# Side-chain changes in a minibinder against a RES family NAD+ phosphorylase

The target is a RES family NAD+ phosphorylase from Chitinophagaceae.

Target sequence: MIVYRFAAAKYSRDISGEGSRLFGGRWNSKGNAVLYTSITISLSLLEMLIHSSSYDEIKANVLVTIDVPELHPGKIPVAGLTKNWQSDIDYCRYIGDAFITEKQSLLLKVPSVIVPEEHNLLINPAHPAFKKVKVLSAKKFAFDTRMFKN

Starting minibinder sequence: MLFFLFLLAVNPMLDGQDPEEYHKERAEFFDRFKDMVKENPERVKELGTRHKELFKNFIEKRPLDSERKEEALNLAEEVYEQVEELVEKAQ

Computed backbone of the complex, before any changes:
């Protein structure tokens, strides 16, 4: 299956999760590498725009297209999401860290904070099947400047 | 995620739980858990040890008094002991 992320051009083919390992993220504590992707280009774009402060920063990113083996993603159980999960970063990190260390699945489907009806896909670089994950392309994306106005 | 579900079931620190939905999901995971124990009991034991540490670190960060934290950790320990017994029976 195909998944997407935006990344700075100089790191566009790096899928090791090193950035998330160094700084942590919503679904991982520092020290646990995980690759953040989105199921659609539009969701990936929204995720990148939320974290960007200027058009210059946005246009420095390229669209990375990634091929992931057809494996069943892990799911967060319905009972596993608290009512306040969006604001409970420690809980999100606990879930993601468990996914990373357990290595039961290559993939974890997580809800998007931005579009809760949609999902992002976490990919575990330490999982044995990760060697089948491939960067298909890293291409400049034609950002419409009307999406980012002062 | 099987160990994560066990902790959700026995731990009052997770306030979003729906008892009926939880029991349904728990039943579905028990069959997979039994298969995992039979297929690779040492892996299940290793996963339990790793998850126990993750859960401890998570509970220590919760805004709870020490008595409630101790209760959460004790309930989790009972679950881990039950898992170890199942692993030993499968070996």
């Amino acid at each position: 299956m195909i998944v997407y992320r935006f990344a700075a051009a100089k790191y566009s083919r790096d899928i090791s999760g090193e950035g998330s390992r160094l700084f942590g993220g919503r679904w991982n504590s520092k020290g646990n590498a995980v690759l953040y992707t989105s199921i659609t280009i539009s969701l990936s774009l929204l995720e990148m725009l939320i974290h960007s402060s200027s058009y210059d920063e946005i246009k420095a990113n390229v669209l990375v297209t990634i091929d992931v083996p057809e494996l069943h993603p892990g799911k967060i159980p319905v009972a596993g999401l608290t009512k306040n999960w969006q604001s409970d970063i420690d809980y999100c990190r606990y879930i993601g860290d468990a996914f990373i260390t357990e290595k039961q699945s290559l993939l974890l489907k997580v809800p998007s904070v931005i579009v809760p009806e949609e999902h992002n896909l976490l990919i575990n670089p330490a999982h044995p099947a990760f060697k089948k994950v491939k960067v298909l392309s890293a291409k400049k994306f034609a950002f419409d400047t009307r999406m980012f106005k002062n | 995620m099987l160990f994560f579900l066990f902790l959700l079931a026995v731990n009052p620190m997770l306030d979003g739980q729906d008892p009926e939905e939880y029991h349904k999901e728990r039943a579905e995971f028990f069959d997979r858990f039994k298969d995992m124990v039979k297929e690779n009991p040492e892996r299940v034991k290793e996963l339990g040890t790793r998850h126990k540490e993750l859960f401890k670190n998570f509970i220590e960060k919760r805004p709870l008094d020490s008595e409630r934290k101790e209760e959460a950790l004790n309930l989790a320990e009972e679950v881990y002991e039950q898992v170890e017994e199942l692993v030993e029976k499968a070996q």

Nothing here has been measured: all structures and effects on binding are computed predictions.

## 1. H51Q and F55Y

The H51Q/F55Y mutant is predicted to associate with the target more readily than the starting design. In binder helix 3, H51 hydrogen-bonds to target Y94, whereas Q51 bonds to target E102 and the backbone of A98, suiting an amide that both donates and accepts. Binder position 55 lies against target Y94 with either ring. Their separate effects are unresolved here, and both changes enter the incumbent, the best design so far.

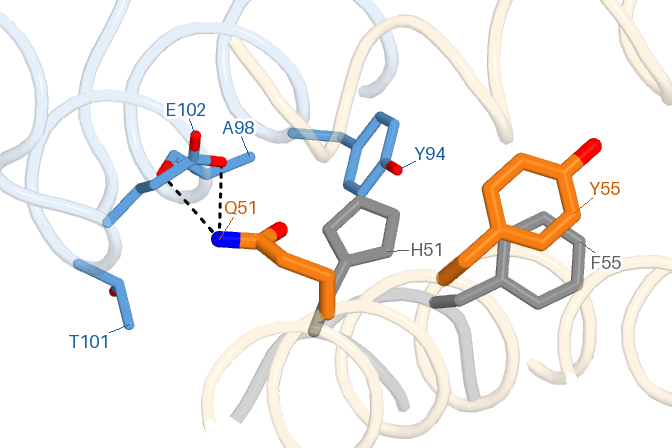
H51Q and F55Y, with old side chains gray, new ones orange, and target Y94, A98, T101 and E102 blue. Each close-up shows one of several predicted models, with close polar atoms joined by dashes; the description keeps to bonds found in a majority of the models.

## 2. L2R

Once L2R is introduced, the modelled interaction weakens sharply. In binder helix 1, the L2 backbone hydrogen-bonds to target E102, but arginine finds no lasting partner, despite its complementary charge. Binder F4 also loses target I76 and P77, suggesting that the start of the helix is unseated. L2 stays.

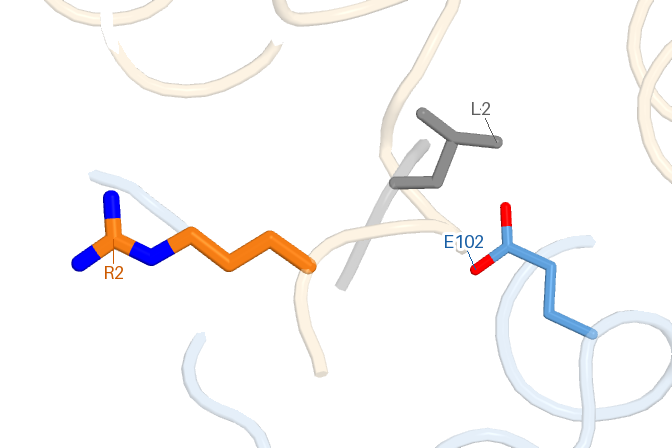
L2R with target E102.

## 3. Y22F and F58L

Together, Y22F and F58L reduce predicted affinity. Binder loop position 22 keeps touching target A79, while L58 in helix 3 retains target Y91 and Y94 and adds D90. Elsewhere, binder L7 loses target I95, and binder Q51 its bond to target E102. These indirect losses may explain the decline, and neither change is kept.

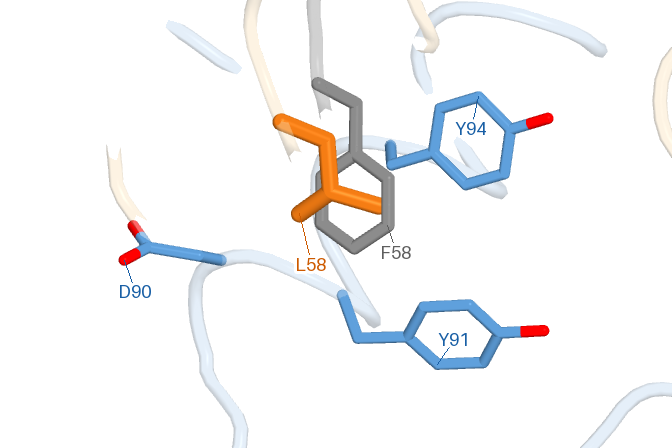
F58L with target D90, Y91 and Y94.

## 4. R62V

The R62V mutant is expected to associate far less readily than the incumbent. R62, in a binder loop, forms a salt bridge with target D88. Valine has neither the charge nor the reach, and the binder can no longer be placed reliably. The bridge is probably an anchor, and R62 remains.

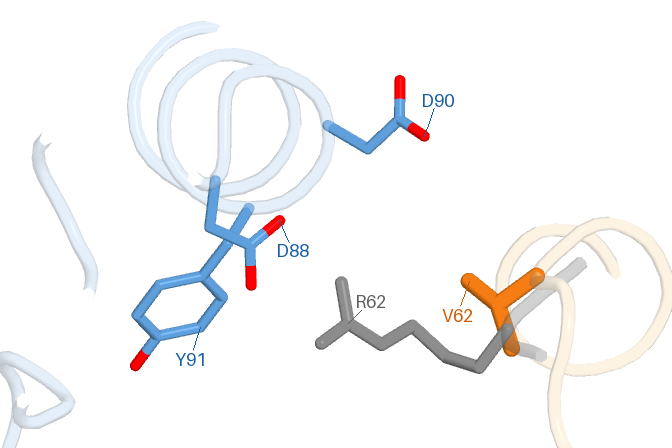
R62V laid onto the earlier design's pose, with target D88, D90 and Y91.

## 5. N11D

With N11D in place, the computed interaction weakens. N11, in binder helix 1, hydrogen-bonds to the backbone of target A79, whereas aspartate holds no stable contact. A likely reason is that asparagine can donate to a backbone carbonyl and a carboxylate cannot. The change is dropped.

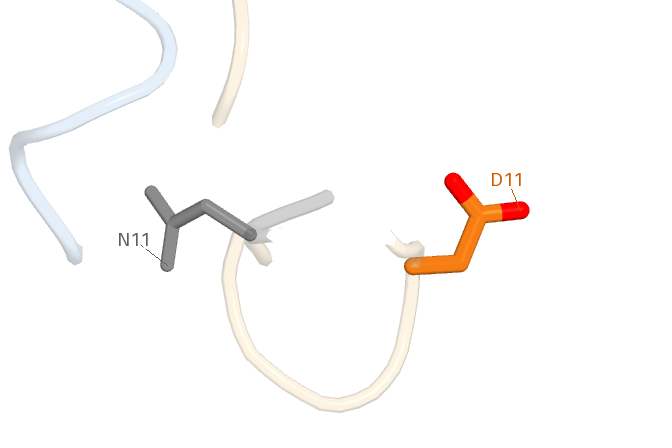
N11D, with the old binder laid onto the new pose.

## 6. L7Y

The L7Y change lowers predicted affinity. L7, in binder helix 1, nestles against target Y91, Y94 and I95, but tyrosine only grazes Y94. Its particular shape or its hydroxyl may fit this largely hydrophobic patch poorly. The incumbent keeps leucine.

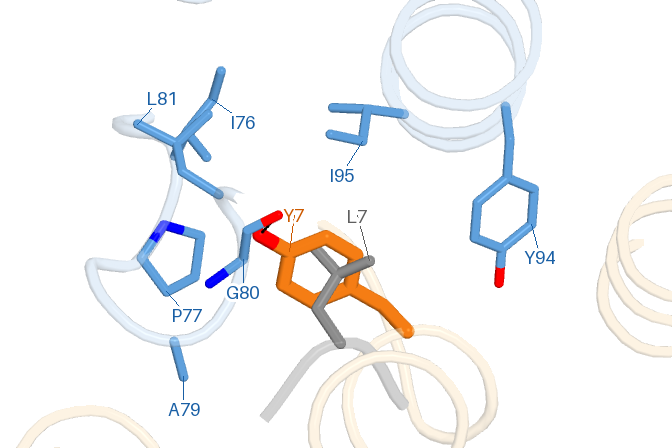
L7Y with target I76, P77, A79, G80, L81, Y94 and I95.

## 7. F3E

The F3E mutant is predicted to associate about as readily as the incumbent. At this helix 1 position, glutamate still covers target A98 and F99, and touches E102 and Q104, though the backbone bond to E102 disappears. New contacts may compensate, including a salt bridge from binder R50 to target E102. With no clear gain, F3 stays.

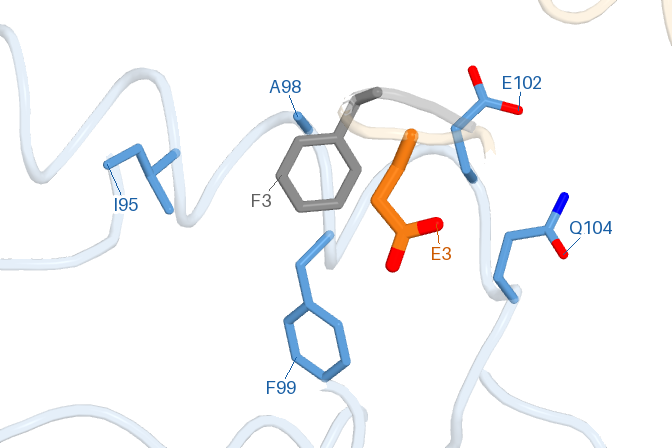
F3E with target I95, A98, F99, E102 and Q104.

## 8. M1R and L2N

Once M1R and L2N are introduced, the modelled interaction becomes much weaker. Binder M1 rests against target F99, S105 and L108, and the binder's L2 backbone bonds to target E102. The replacements merely brush the surface, the binder shifts, and its F3 and F4 lose contacts. This end seems to need hydrophobic character, although the changes are not separated here. Both are discarded.

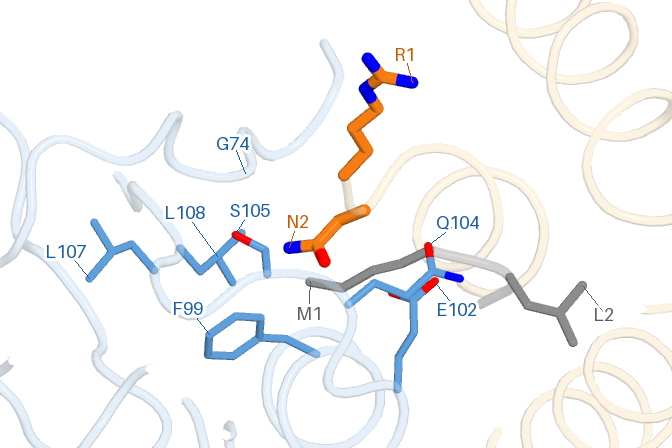
M1R and L2N, with the old binder laid onto the new pose, near target F99, E102, Q104, S105 and L108.

## 9. F3L and Q51N

The F3L/Q51N pair reduces computed affinity. Binder L3 preserves the phenylalanine's contacts and adds target Y94 and I95. The shorter binder N51 keeps a bond to target E102 but trades the A98 backbone for Y94. Glutamine's reach may matter, though either change could be responsible. Neither is carried forward.

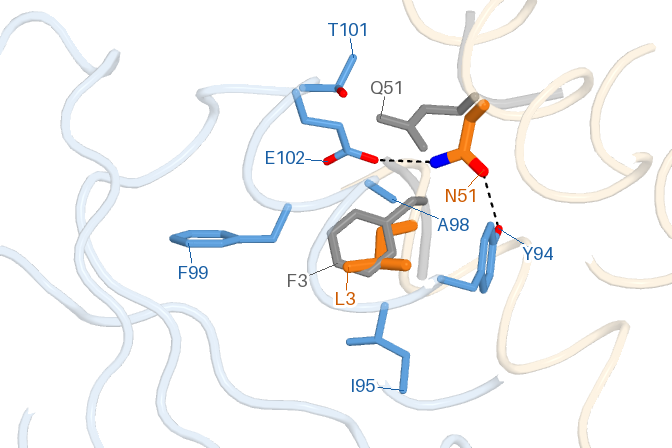
F3L and Q51N with target Y94, I95, A98, F99, T101 and E102.

## 10. L7W

The L7W mutant is expected to associate roughly as readily as the incumbent. Tryptophan keeps leucine's partners, extends to target I76, P77, G80 and L81, and hydrogen-bonds to target Y91. However, binder F4 and E25 lose contacts along target I76 to V78, perhaps cancelling the gain. A large ring can fit, so bulk alone seems not to explain L7Y. L7 is retained.

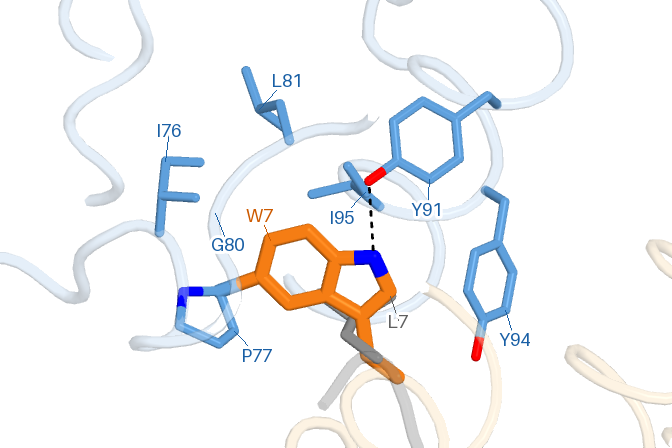
L7W with target I76, P77, G80, L81, Y91, Y94 and I95.

## 11. R50E and F58R

With R50E and F58R in binder helix 3, the predicted interaction weakens greatly. In the incumbent, R50 only skims target T101, while F58 leans on target Y91 and Y94. The mutant has no dependable placement. Putting a charge against those rings may be costly, as may an acid near target E102. Both changes are rejected.

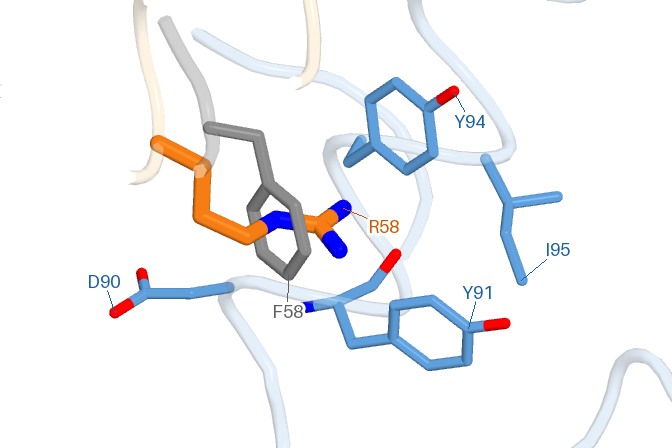
F58R laid onto the earlier design's pose, with target D90, Y91, Y94 and I95.

## 12. R62T

The R62T change severely reduces predicted affinity. As with valine, the salt bridge to target D88 is forfeited and the binder's position becomes uncertain. A small polar group apparently cannot replace a long, positively charged one, so R62 stays.

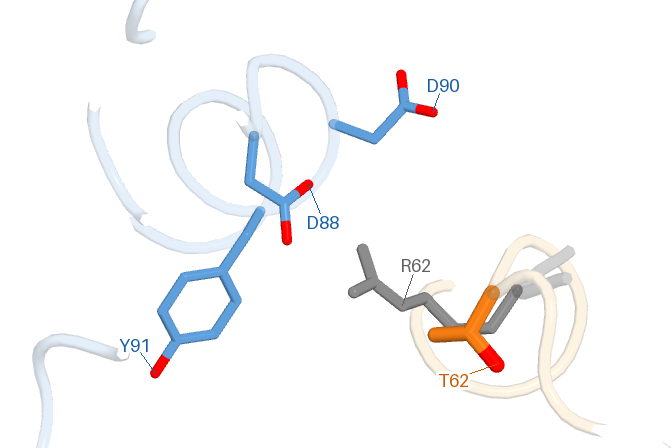
R62T laid onto the earlier design's pose, with target D88, D90 and Y91.

## 13. L8R and F58I

The L8R/F58I mutant is computed to associate far less readily than the incumbent. L8, in binder helix 1, covers target P77 and A79, and binder F58 meets target Y91 and Y94. With both replaced, no trustworthy arrangement emerges. Charge on a nonpolar patch, loss of the aromatic ring, or both could be the cause. The incumbent stands.

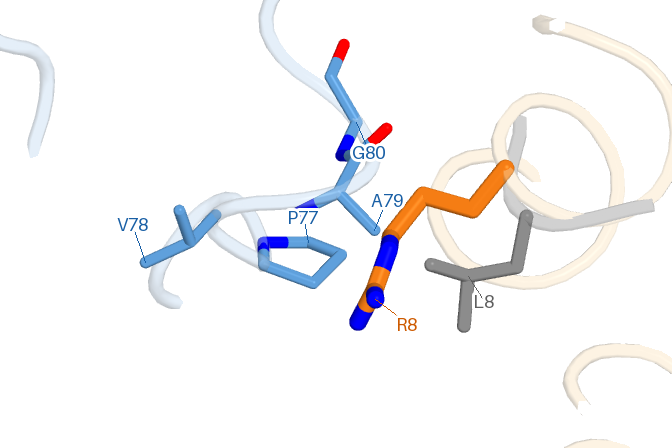
L8R laid onto the earlier design's pose, with target P77, V78, A79 and G80.

## 14. K89E

Once K89E is introduced, the modelled interaction strengthens. Neither lysine nor glutamate at this site in binder helix 4 touches the target consistently. Binder Y22 gains contact with target V78, but the contacts do not explain how the benefit arises. This mutant becomes the incumbent.

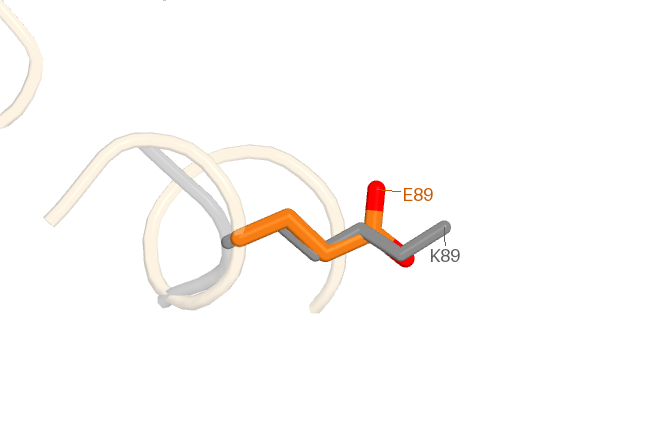
K89E on the binder.

## 15. L7W and D15Y

Combined, L7W and D15Y greatly reduce expected affinity. D15, in binder helix 1, sits against target T82 and K83 and hydrogen-bonds to the K83 backbone; tyrosine meets target Y91 instead. Binder W7 now scarcely reaches target Y94, and binder L8 loses target P77 and A79. Since L7W alone is about neutral in the previous incumbent, suspicion falls on D15Y or the combination. Neither is adopted.

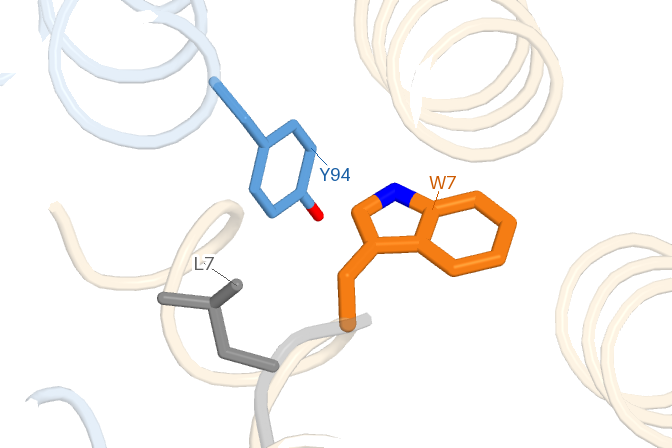
L7W with target Y94, the old binder laid onto the new pose.

## 16. Y55F

The Y55F mutant is predicted to associate more readily than the incumbent. Either ring at binder position 55 contacts target Y94, so the hydroxyl seems unnecessary. Binder M1 gains target E102 and Q104, and binder N11 gains target T82, but other contacts vanish, leaving the cause unclear. The reversion is kept, and it suggests that H51Q drives the first mutant's gain.

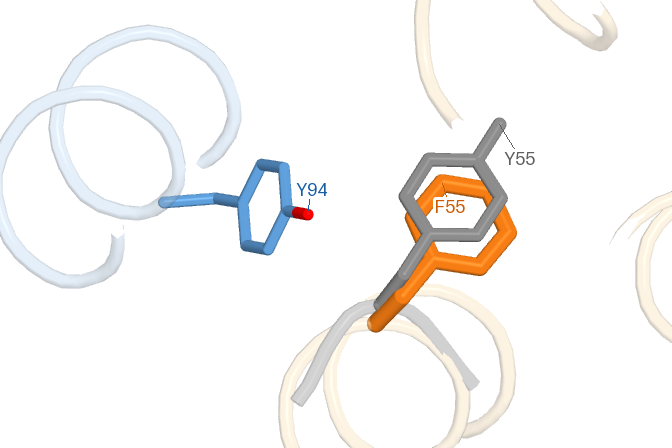
Y55F with target Y94.

## What this target wants

The best design carries H51Q and K89E. It is predicted to bind far better than the starting design, with a confidently modelled interface.

Final sequence: MLFFLFLLAVNPMLDGQDPEEYHKERAEFFDRFKDMVKENPERVKELGTRQKELFKNFIEKRPLDSERKEEALNLAEEVYEQVEELVEEAQ

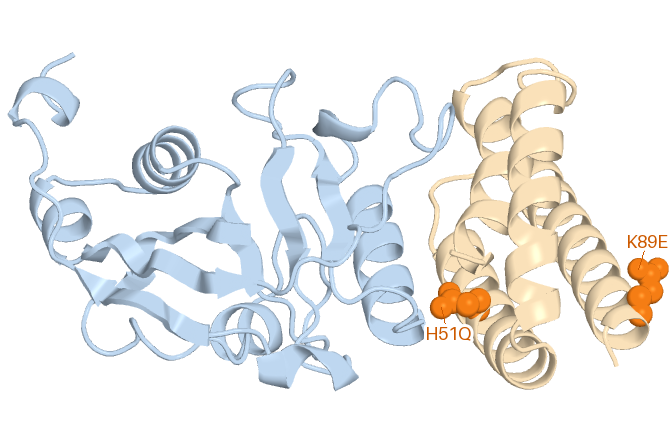
The final complex, with the target pale blue, the binder pale orange, and the H51Q and K89E side chains as orange spheres.

The predictions favor a hydrophobic face built mainly from binder helices 1 and 3. Binder M1 and F3 cover target F99, binder F4 and L8 follow the target loop around P77, and binder L7, L54, F55 and F58 gather around target Y94. Phenylalanine is preferred to tyrosine at binder position 55. Position 3 tolerates glutamate, and position 7 tolerates tryptophan as a lone change but disfavors tyrosine.

They also favor specific polar partners: binder R62 for target D88, binder N11 for the target backbone at A79 and G80, and binder Q51 for target A98 and E102. Binder D15 is probably worth keeping for the target K83 backbone, and binder E89 is favored without direct contact.

On the binder, the predictions argue against short, uncharged residues at 62, aspartate at 11 and arginine at 2. Replacing M1, L8 or F58 also looks risky, though that evidence comes only from paired changes.